Substitutions in an antibody Fv modelled against a DUF2190 family protein

The target was a DUF2190 family protein from Eubacteriales, and the sequence used may represent a single domain of it. The site addressed by the antibody Fv comprised several strands, their adjoining loops and a short helical turn near the C-terminus. All structures and binding outcomes described here were computational predictions, and none was measured.

Target sequence: MNYNQIGDVTATFRTSGNVLVGDLVSLKENSTVQSAAADEEIIGVCVSKNGIYAGVQVRGGVTVACADSALKVGYRQLKAAADNKIALGTAGAYHLVVSVDTAAETAMVLL

Starting Fv: VH: EVQLVESGGGLVQPKGSLKLSCAASGFTLANNVMNWVRQAPGKGLEWVARILVKKMNYVTYYADSVKDRFTISRDDSQSMLYLQMNNLKTEDTAMYYCVRGNGDYWGQGTSVTVSS VL: DIQMTQSPASLSASVGETVTITCRASGNVDKYLAWFQQKQGKSPQLLVYNVNTLEDGVPSRFSGSGSGTQYSLKINSLQPEDFGSYYCQHHYSSPYTFGGGTKLEIK

In silico complex, binder last:
Amino acid sequence: MNYNQIGDVTATFRTSGNVLVGDLVSLKENSTVQSAAADEEIIGVCVSKNGIYAGVQVRGGVTVACADSALKVGYRQLKAAADNKIALGTAGAYHLVVSVDTAAETAMVLL
Amino acid sequence: EVQLVESGGGLVQPKGSLKLSCAASGFTLANNVMNWVRQAPGKGLEWVARILVKKMNYVTYYADSVKDRFTISRDDSQSMLYLQMNNLKTEDTAMYYCVRGNGDYWGQGTSVTVSS
Amino acid sequence: DIQMTQSPASLSASVGETVTITCRASGNVDKYLAWFQQKQGKSPQLLVYNVNTLEDGVPSRFSGSGSGTQYSLKINSLQPEDFGSYYCQHHYSSPYTFGGGTKLEIK
């Protein structure tokens, strides 16, 4: 089943630092994103760049690297981890984990 | 029966090059994150490199000691993992292991000796 | 880079004893920690991942614990097949460093 492009919402943000396509991002300040540091709240994934602006997918399905091999499907509180990964958090927004691929160390999540 | 079989080790001079291979069978290599780990004679384990799967754009990671000299790569259609080693140093002398994921399967290793 | 300091470097024990090996990280590894056993002349084998989850086929006399920067592997009632070297490794961030190892020898 393909979850990409179902309910996807992309918004344009300014970037702080060198945000790359594929990065998990967090808010740095008003309308400005940065590559998410470990423990930060994830607001989306950078899907495009134009100069100092990034297109960020803030809703819909994304495949992301997963730090936590114990991650299960269902609504989970997620945070950024090092190396552009998601991990289980103890606070923050819930995201639907649709599938976990332990061999590839990835998860499909709905933002 | 997961199997990982390394090859391509040998004796090489400093500043030389060598390409290691790892043949994977009993599982689908394309679905798995892969690593190289090495062990110098009589020493502990040292992680060398890691490569993600196609859906994560084959992103790679390297230990600082080998960065810019070693290149991890994969050929999923042939079920092969590779380590290209350039500008070899005597401290690169080790047994090199092909390692799946978090280390649930290891090959038997291939020996690399860097010596004048 | 997160460094793993493993202690003791070597340990002598008798069959039937209980031993504990420790691993300290120089930064928080958030429970992304594994333990490996290596018998002389063999490839390493995974024992424990995610701090305290035993790999299939690993006897229940092995147990892992810890959080933050401090982790331990406990081996209850040592058996002859338990002697060898033990390594921790974190999977938190690159570089995915190993501890220096602990050689467990028969007394």

Binder residues are labelled VH or VL and numbered sequentially along each chain, without a standard antibody numbering scheme. In the starting model, VH CDR-H1 and CDR-H2 lay against target residues D101 to T106 and V64 to A65, with a salt bridge between VH R50 and target E105. VL met the target loops containing A67 to S69 and A82 to D83. Each design was made from the best design so far, initially the starting Fv, and compared with it.

Design 1. VL S94G removed the side chain of a CDR-L3 serine whose backbone hydrogen-bonded to target D83. The substitution was predicted to destabilize the complex and was not kept. The backbone bond survived, and VL S93 gained contact with target A82, so lost contacts did not explain the result. Glycine may have made the loop more flexible and costlier to order.

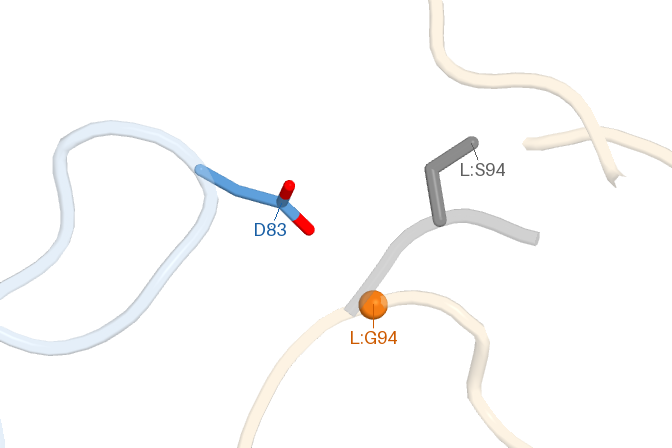
VL S94G is shown beside target D83, with the old side chain in gray, the new one in orange and target residues in blue. In every panel, a dashed line is a polar contact in that particular model; some don't hold up in repeat predictions, and the text doesn't count them.

Design 2. VL H91K replaced a CDR-L3 histidine that only grazed target K85. This change was predicted to stabilize the complex, and it was carried forward. The lysine itself made similarly marginal contact, but its neighbors formed new hydrogen bonds, from the VL Y92 backbone to target K85 and from VL S94 to target D83, while VL Y96 lost its bond to D83. The benefit may therefore have been indirect, arising from a better seating of CDR-L3 against this target loop.

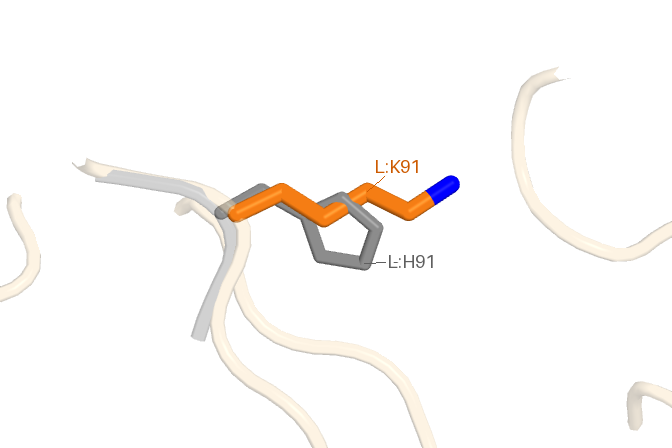
VL H91K is shown with no target residue close enough to be drawn.

Design 3. In CDR-H3, VH N102K replaced an asparagine at the edge of contact with target E105. Predicted stability was essentially unchanged, and the substitution was not retained. The lysine remained just as peripheral and formed no salt bridge, suggesting that a positive charge near the glutamate was of little use without suitable geometry.

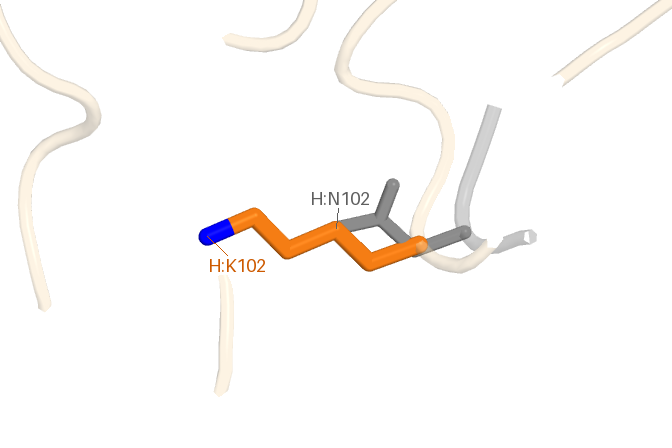
VH N102K is shown with no target residue near enough to appear.

Design 4. VL Y92V put a small, branched side chain in place of a CDR-L3 tyrosine that bonded to target K85 through its backbone. The complex was predicted to be destabilized, so tyrosine stayed. Valine preserved the backbone bond, but the hydrogen bond from VL S94 to target D83 disappeared. The aromatic ring may have helped support the loop or cover the adjacent target surface.

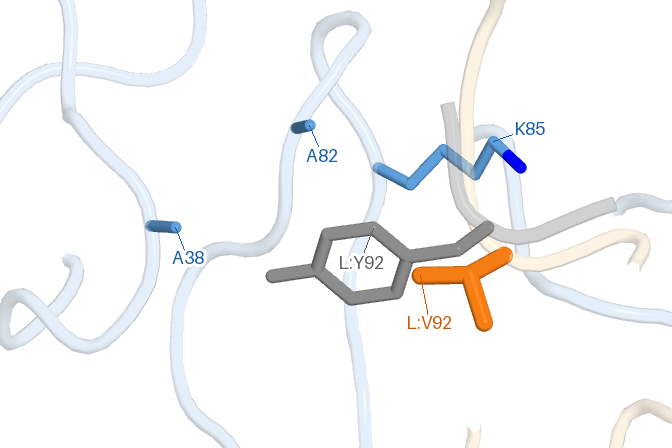
VL Y92V is shown with target A38, A82 and K85.

Design 5. VH V33Y enlarged a CDR-H1 valine that rested against target A104 and E105 and formed a main-chain hydrogen bond with target A103. Strong destabilization was predicted, and the design was discarded. No reliable binding arrangement emerged, so new contacts could not be assigned. A plausible explanation was that the ring could not fit where the two backbones approached so closely.

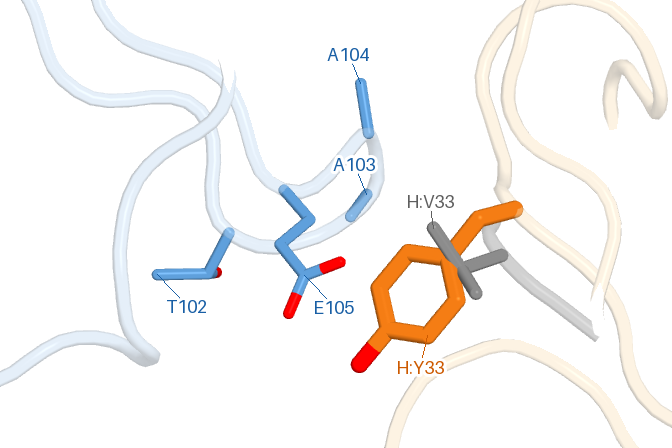
VH V33Y is shown with target T102, A103, A104 and E105.

Design 6. VL S93W introduced tryptophan at a CDR-L3 serine that lightly brushed target A82, D83 and K85. It was predicted to destabilize the complex greatly and was dropped. The tryptophan lay against target A38 and A82, so the penalty came despite added nonpolar contact. The contacts offered no clear cause, although the bulky ring may have strained the fit of the loop.

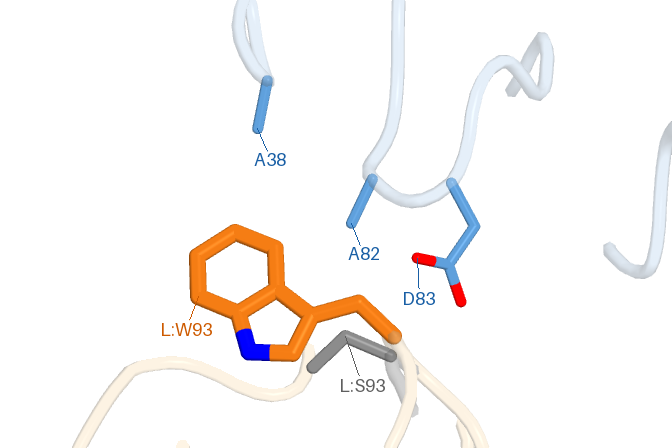
VL S93W is shown with target A38, A82 and D83.

Design 7. VH M56Q exchanged a CDR-H2 methionine, nestled against target V64, A65 and T106, for a polar residue of similar length. The prediction was a large destabilization, and methionine was kept. Glutamine retained contact only with T106, and neighboring VH K55 lost both its salt bridge to target D101 and its packing against T106. The amide was probably a poor match for the valine and alanine surface, which offered little to compensate for its desolvation.

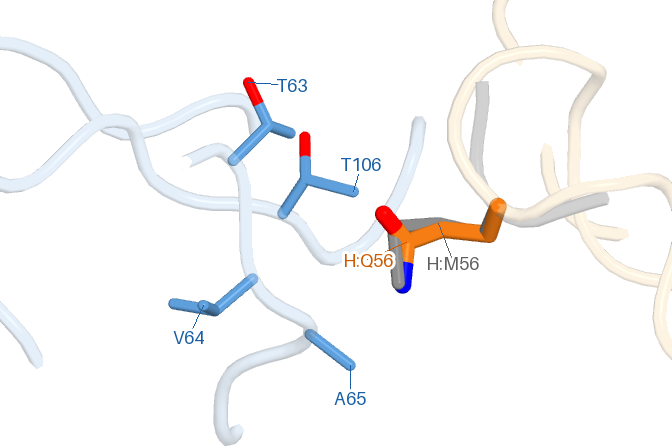
VH M56Q is shown with target T63, V64, A65 and T106.

Design 8. VL Y92G removed the side chain of the tyrosine whose backbone bonded to target K85. This was predicted to destabilize the complex and was not adopted. The backbone bond again persisted, and this time the bond from VL S94 to target D83 was not lost. Its loss therefore could not explain both this result and design 4. The two smaller residues instead pointed to a role for the tyrosine side chain that the contacts did not reveal.

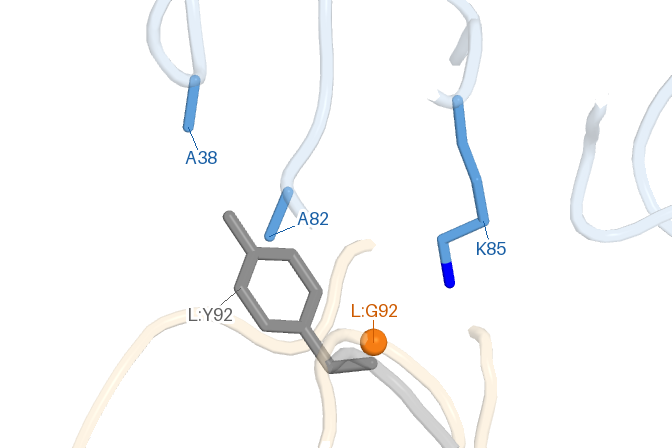
VL Y92G is shown with target A38, A82 and K85.

Design 9. Three substitutions were combined: VH M56F, VH G101A and VL S93D. The methionine had contacted target V64, A65 and T106, the CDR-H3 glycine had skirted target E105, and the serine had lain at the margin of target A82, D83 and K85. Together they were predicted to destabilize the complex severely, and none was kept. The model gave no dependable placement of the Fv. Crowding by phenylalanine or alanine, or repulsion between the new aspartate and target D83, could have contributed, but these effects could not be separated.

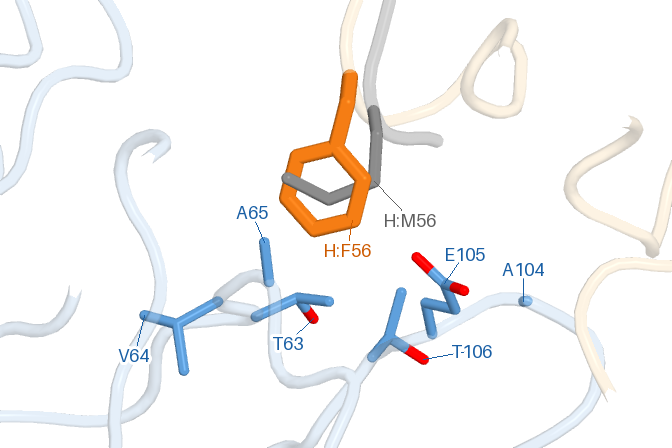
VH M56F, one of the three substitutions, is shown with target T63 to A65 and A104 to T106.

Design 10. VL S93A removed only the hydroxyl from the serine bordering target A82, D83 and K85. The predicted effect on stability was negligible, and serine was retained. Alanine made the same faint contacts. Taken with design 6, this suggested that the hydroxyl was dispensable and that small size mattered more here.

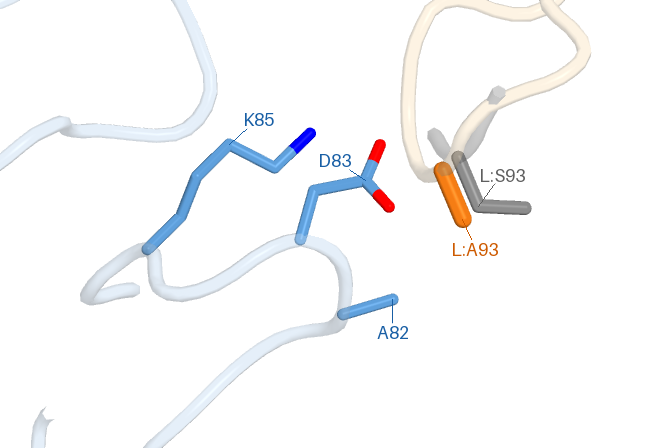
VL S93A is shown with target A82, D83 and K85.

Design 11. VL D30P and VL Y32R in CDR-L1 were combined with VL Y92V. Previously, VL D30 had only skimmed target K79 and A87, VL Y32 had rested on target A67 and D68, and VL Y92 had made its backbone bond to target K85. The combination was predicted to be strongly destabilizing and was set aside. Arginine contacted target A67 to S69, hydrogen-bonded to the A67 backbone and formed a salt bridge with target E105, while proline made no persistent contact. Valine kept the backbone bond, but VL S94 lost its bond to target D83, as in design 4. Although VL Y92V had been unfavorable alone, the larger penalty could not be assigned to any one substitution.

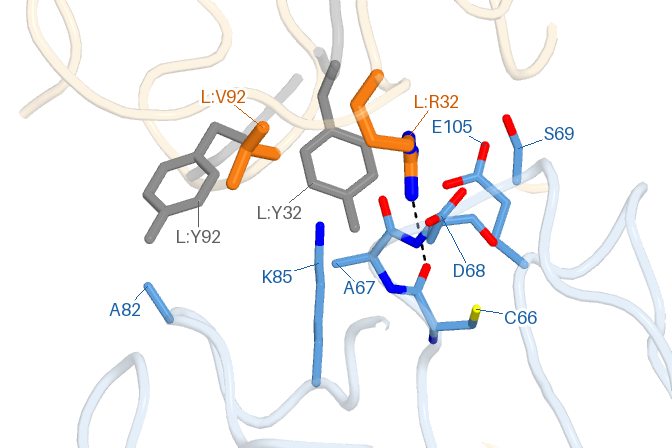
VL Y32R and VL Y92V are shown with target residues including A67, D68, S69, K85 and E105.

Design 12. VH K55E in CDR-H2 was combined with VH N102K and VH D104S in CDR-H3. VH K55 had formed a salt bridge with target D101 and lain against target T106, VH N102 had bordered target E105, and VH D104 had made no lasting contact. This set was predicted to stabilize the complex, and all three substitutions were carried forward. The Fv shifted on the target. VH E55 hydrogen-bonded to target N4 and T63 and touched target V62, while VH K102 lay along target T102, A103 and E105 and made a main-chain bond with A103. VH S104 remained out of contact. CDR-H1 also changed register: the backbone bond of VH N31 moved from target A104 to T106, and that of VH V33 moved from target A103 to A104. The gain may have come from this new arrangement. VH N102K had been neutral alone, and no single substitution could be credited.

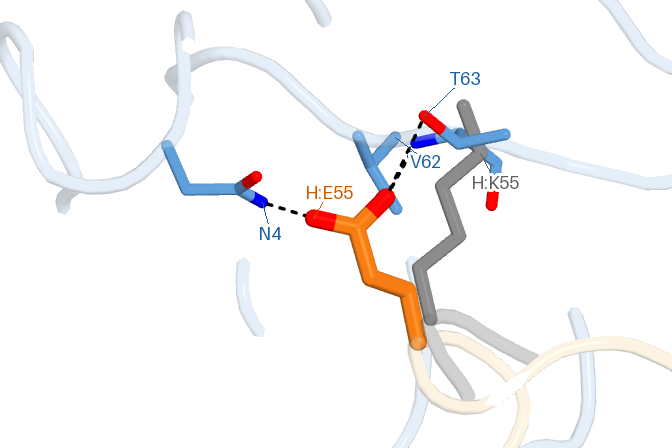
VH K55E is shown with target N4, V62 and T63, with the old binder overlaid on the new pose.

Design 13. VH G101F placed an aromatic ring at a CDR-H3 glycine that lay just within reach of target A103, A104 and E105. A large destabilization of the complex was predicted, and glycine was kept. Phenylalanine contacted target T102 and A103, but the Fv moved again, returning the CDR-H1 backbone bonds to their earlier partners and separating VH N32 from target A104. The arrangement reached in design 12 probably left no room for a large side chain beside the helical turn.

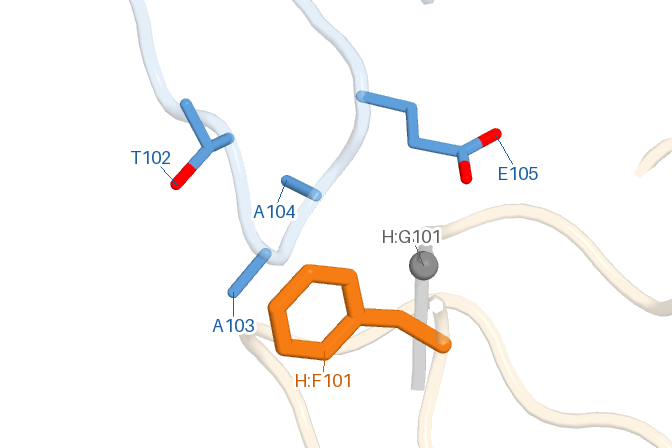
VH G101F is shown with target T102, A103, A104 and E105.

Design 14. VH E55G removed the glutamate that hydrogen-bonded to target N4 and T63 and lay against target V62. The substitution was predicted to stabilize the complex and was carried forward. Glycine made only slight contact with target V45, V62 and T63, so the contacts did not account for the gain. Partly burying a carboxylate may have cost more than its hydrogen bonds returned, or glycine may have let CDR-H2 adopt a more relaxed turn.

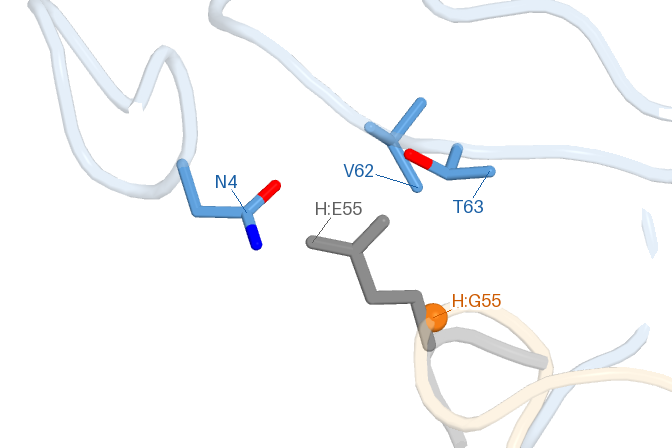
VH E55G is shown with target N4, V62 and T63.

Design 15. VH L52P replaced a CDR-H2 leucine in contact with target A65. The complex was predicted to be greatly destabilized, and leucine remained. Proline had no sustained contact with the target. VH V33 and VH M56 also lost contact with target A65, and VH V59 with target G22. These wider losses suggested that proline, with its restricted backbone and missing amide hydrogen, distorted the loop as well as removing a nonpolar contact.

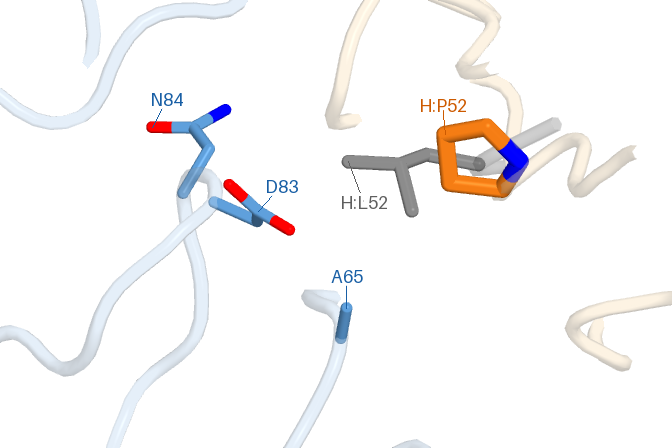
VH L52P is shown with target A65, D83 and N84.

Design 16. VH N57M replaced a CDR-H2 asparagine that touched target V21 and hydrogen-bonded to its backbone. Predicted stability stayed about the same, and the substitution was not taken up. Methionine spread over target V21, G22 and V47, but the hydrogen bond was gone and VH M56 lost contact with target A65. The added nonpolar contact may have roughly offset these losses.

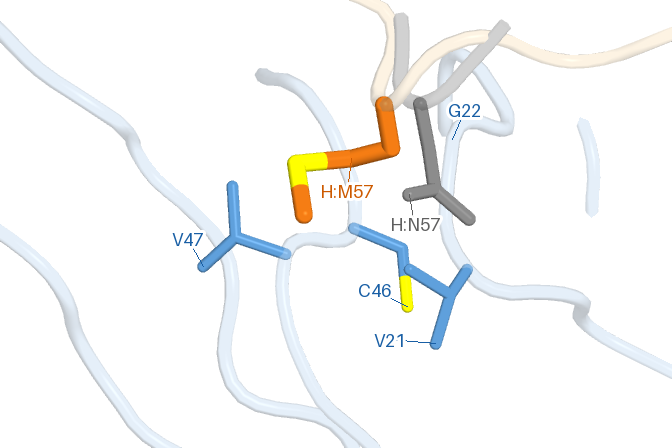
VH N57M is shown with target V21, G22, C46 and V47.

The best design overall was design 14, which differed from the starting Fv by VH K55G, VH N102K, VH D104S and VL H91K. Its complex was predicted to be much more stable than the starting one, and its interface was modelled with confidence.

Final Fv: VH: EVQLVESGGGLVQPKGSLKLSCAASGFTLANNVMNWVRQAPGKGLEWVARILVKGMNYVTYYADSVKDRFTISRDDSQSMLYLQMNNLKTEDTAMYYCVRGKGSYWGQGTSVTVSS VL: DIQMTQSPASLSASVGETVTITCRASGNVDKYLAWFQQKQGKSPQLLVYNVNTLEDGVPSRFSGSGSGTQYSLKINSLQPEDFGSYYCQHKYSSPYTFGGGTKLEIK

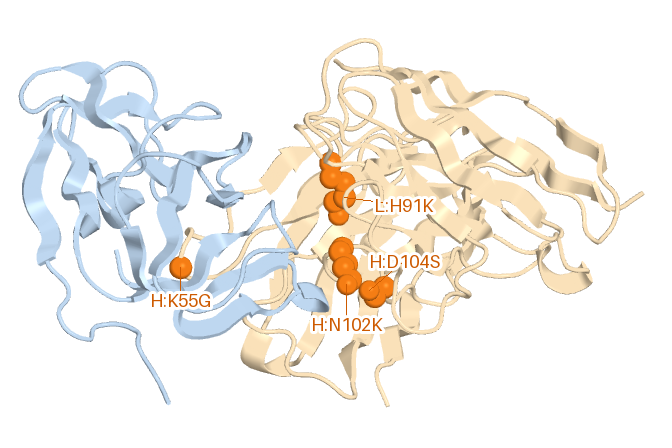
The final complex is shown with the target in pale blue, the binder in pale orange and the side chains that differ from the start as orange spheres.

Overall, the predictions favored a close backbone fit to target A103, A104 and T106, supplied by VH K102, V33 and N31, respectively. A compact valine at VH 33 and glycine at VH 101 suited this region, whereas aromatic rings at either position were strongly disfavored. Target E105 was met by positive side chains, with both VH R50 and VL K91 forming salt bridges to it in the final model. The surface around target L24, V64 and A65 favored nonpolar partners, notably VH M56 and L52, with glutamine to be avoided at the former and proline at the latter. Glycine was preferred to glutamate at VH 55, while VH 57 accepted either asparagine or methionine.

At target D83 to K85, the favored design offered hydrogen bonds from VH Y61, VL Y96 and the backbones of VL Y92 and S94. The predictions supported keeping tyrosine at VL 92, a small residue at VL 93 and serine rather than glycine at VL 94. Throughout, they favored side chains that preserved the fit of the loops, and additional contacts alone were a poor guide to predicted stability.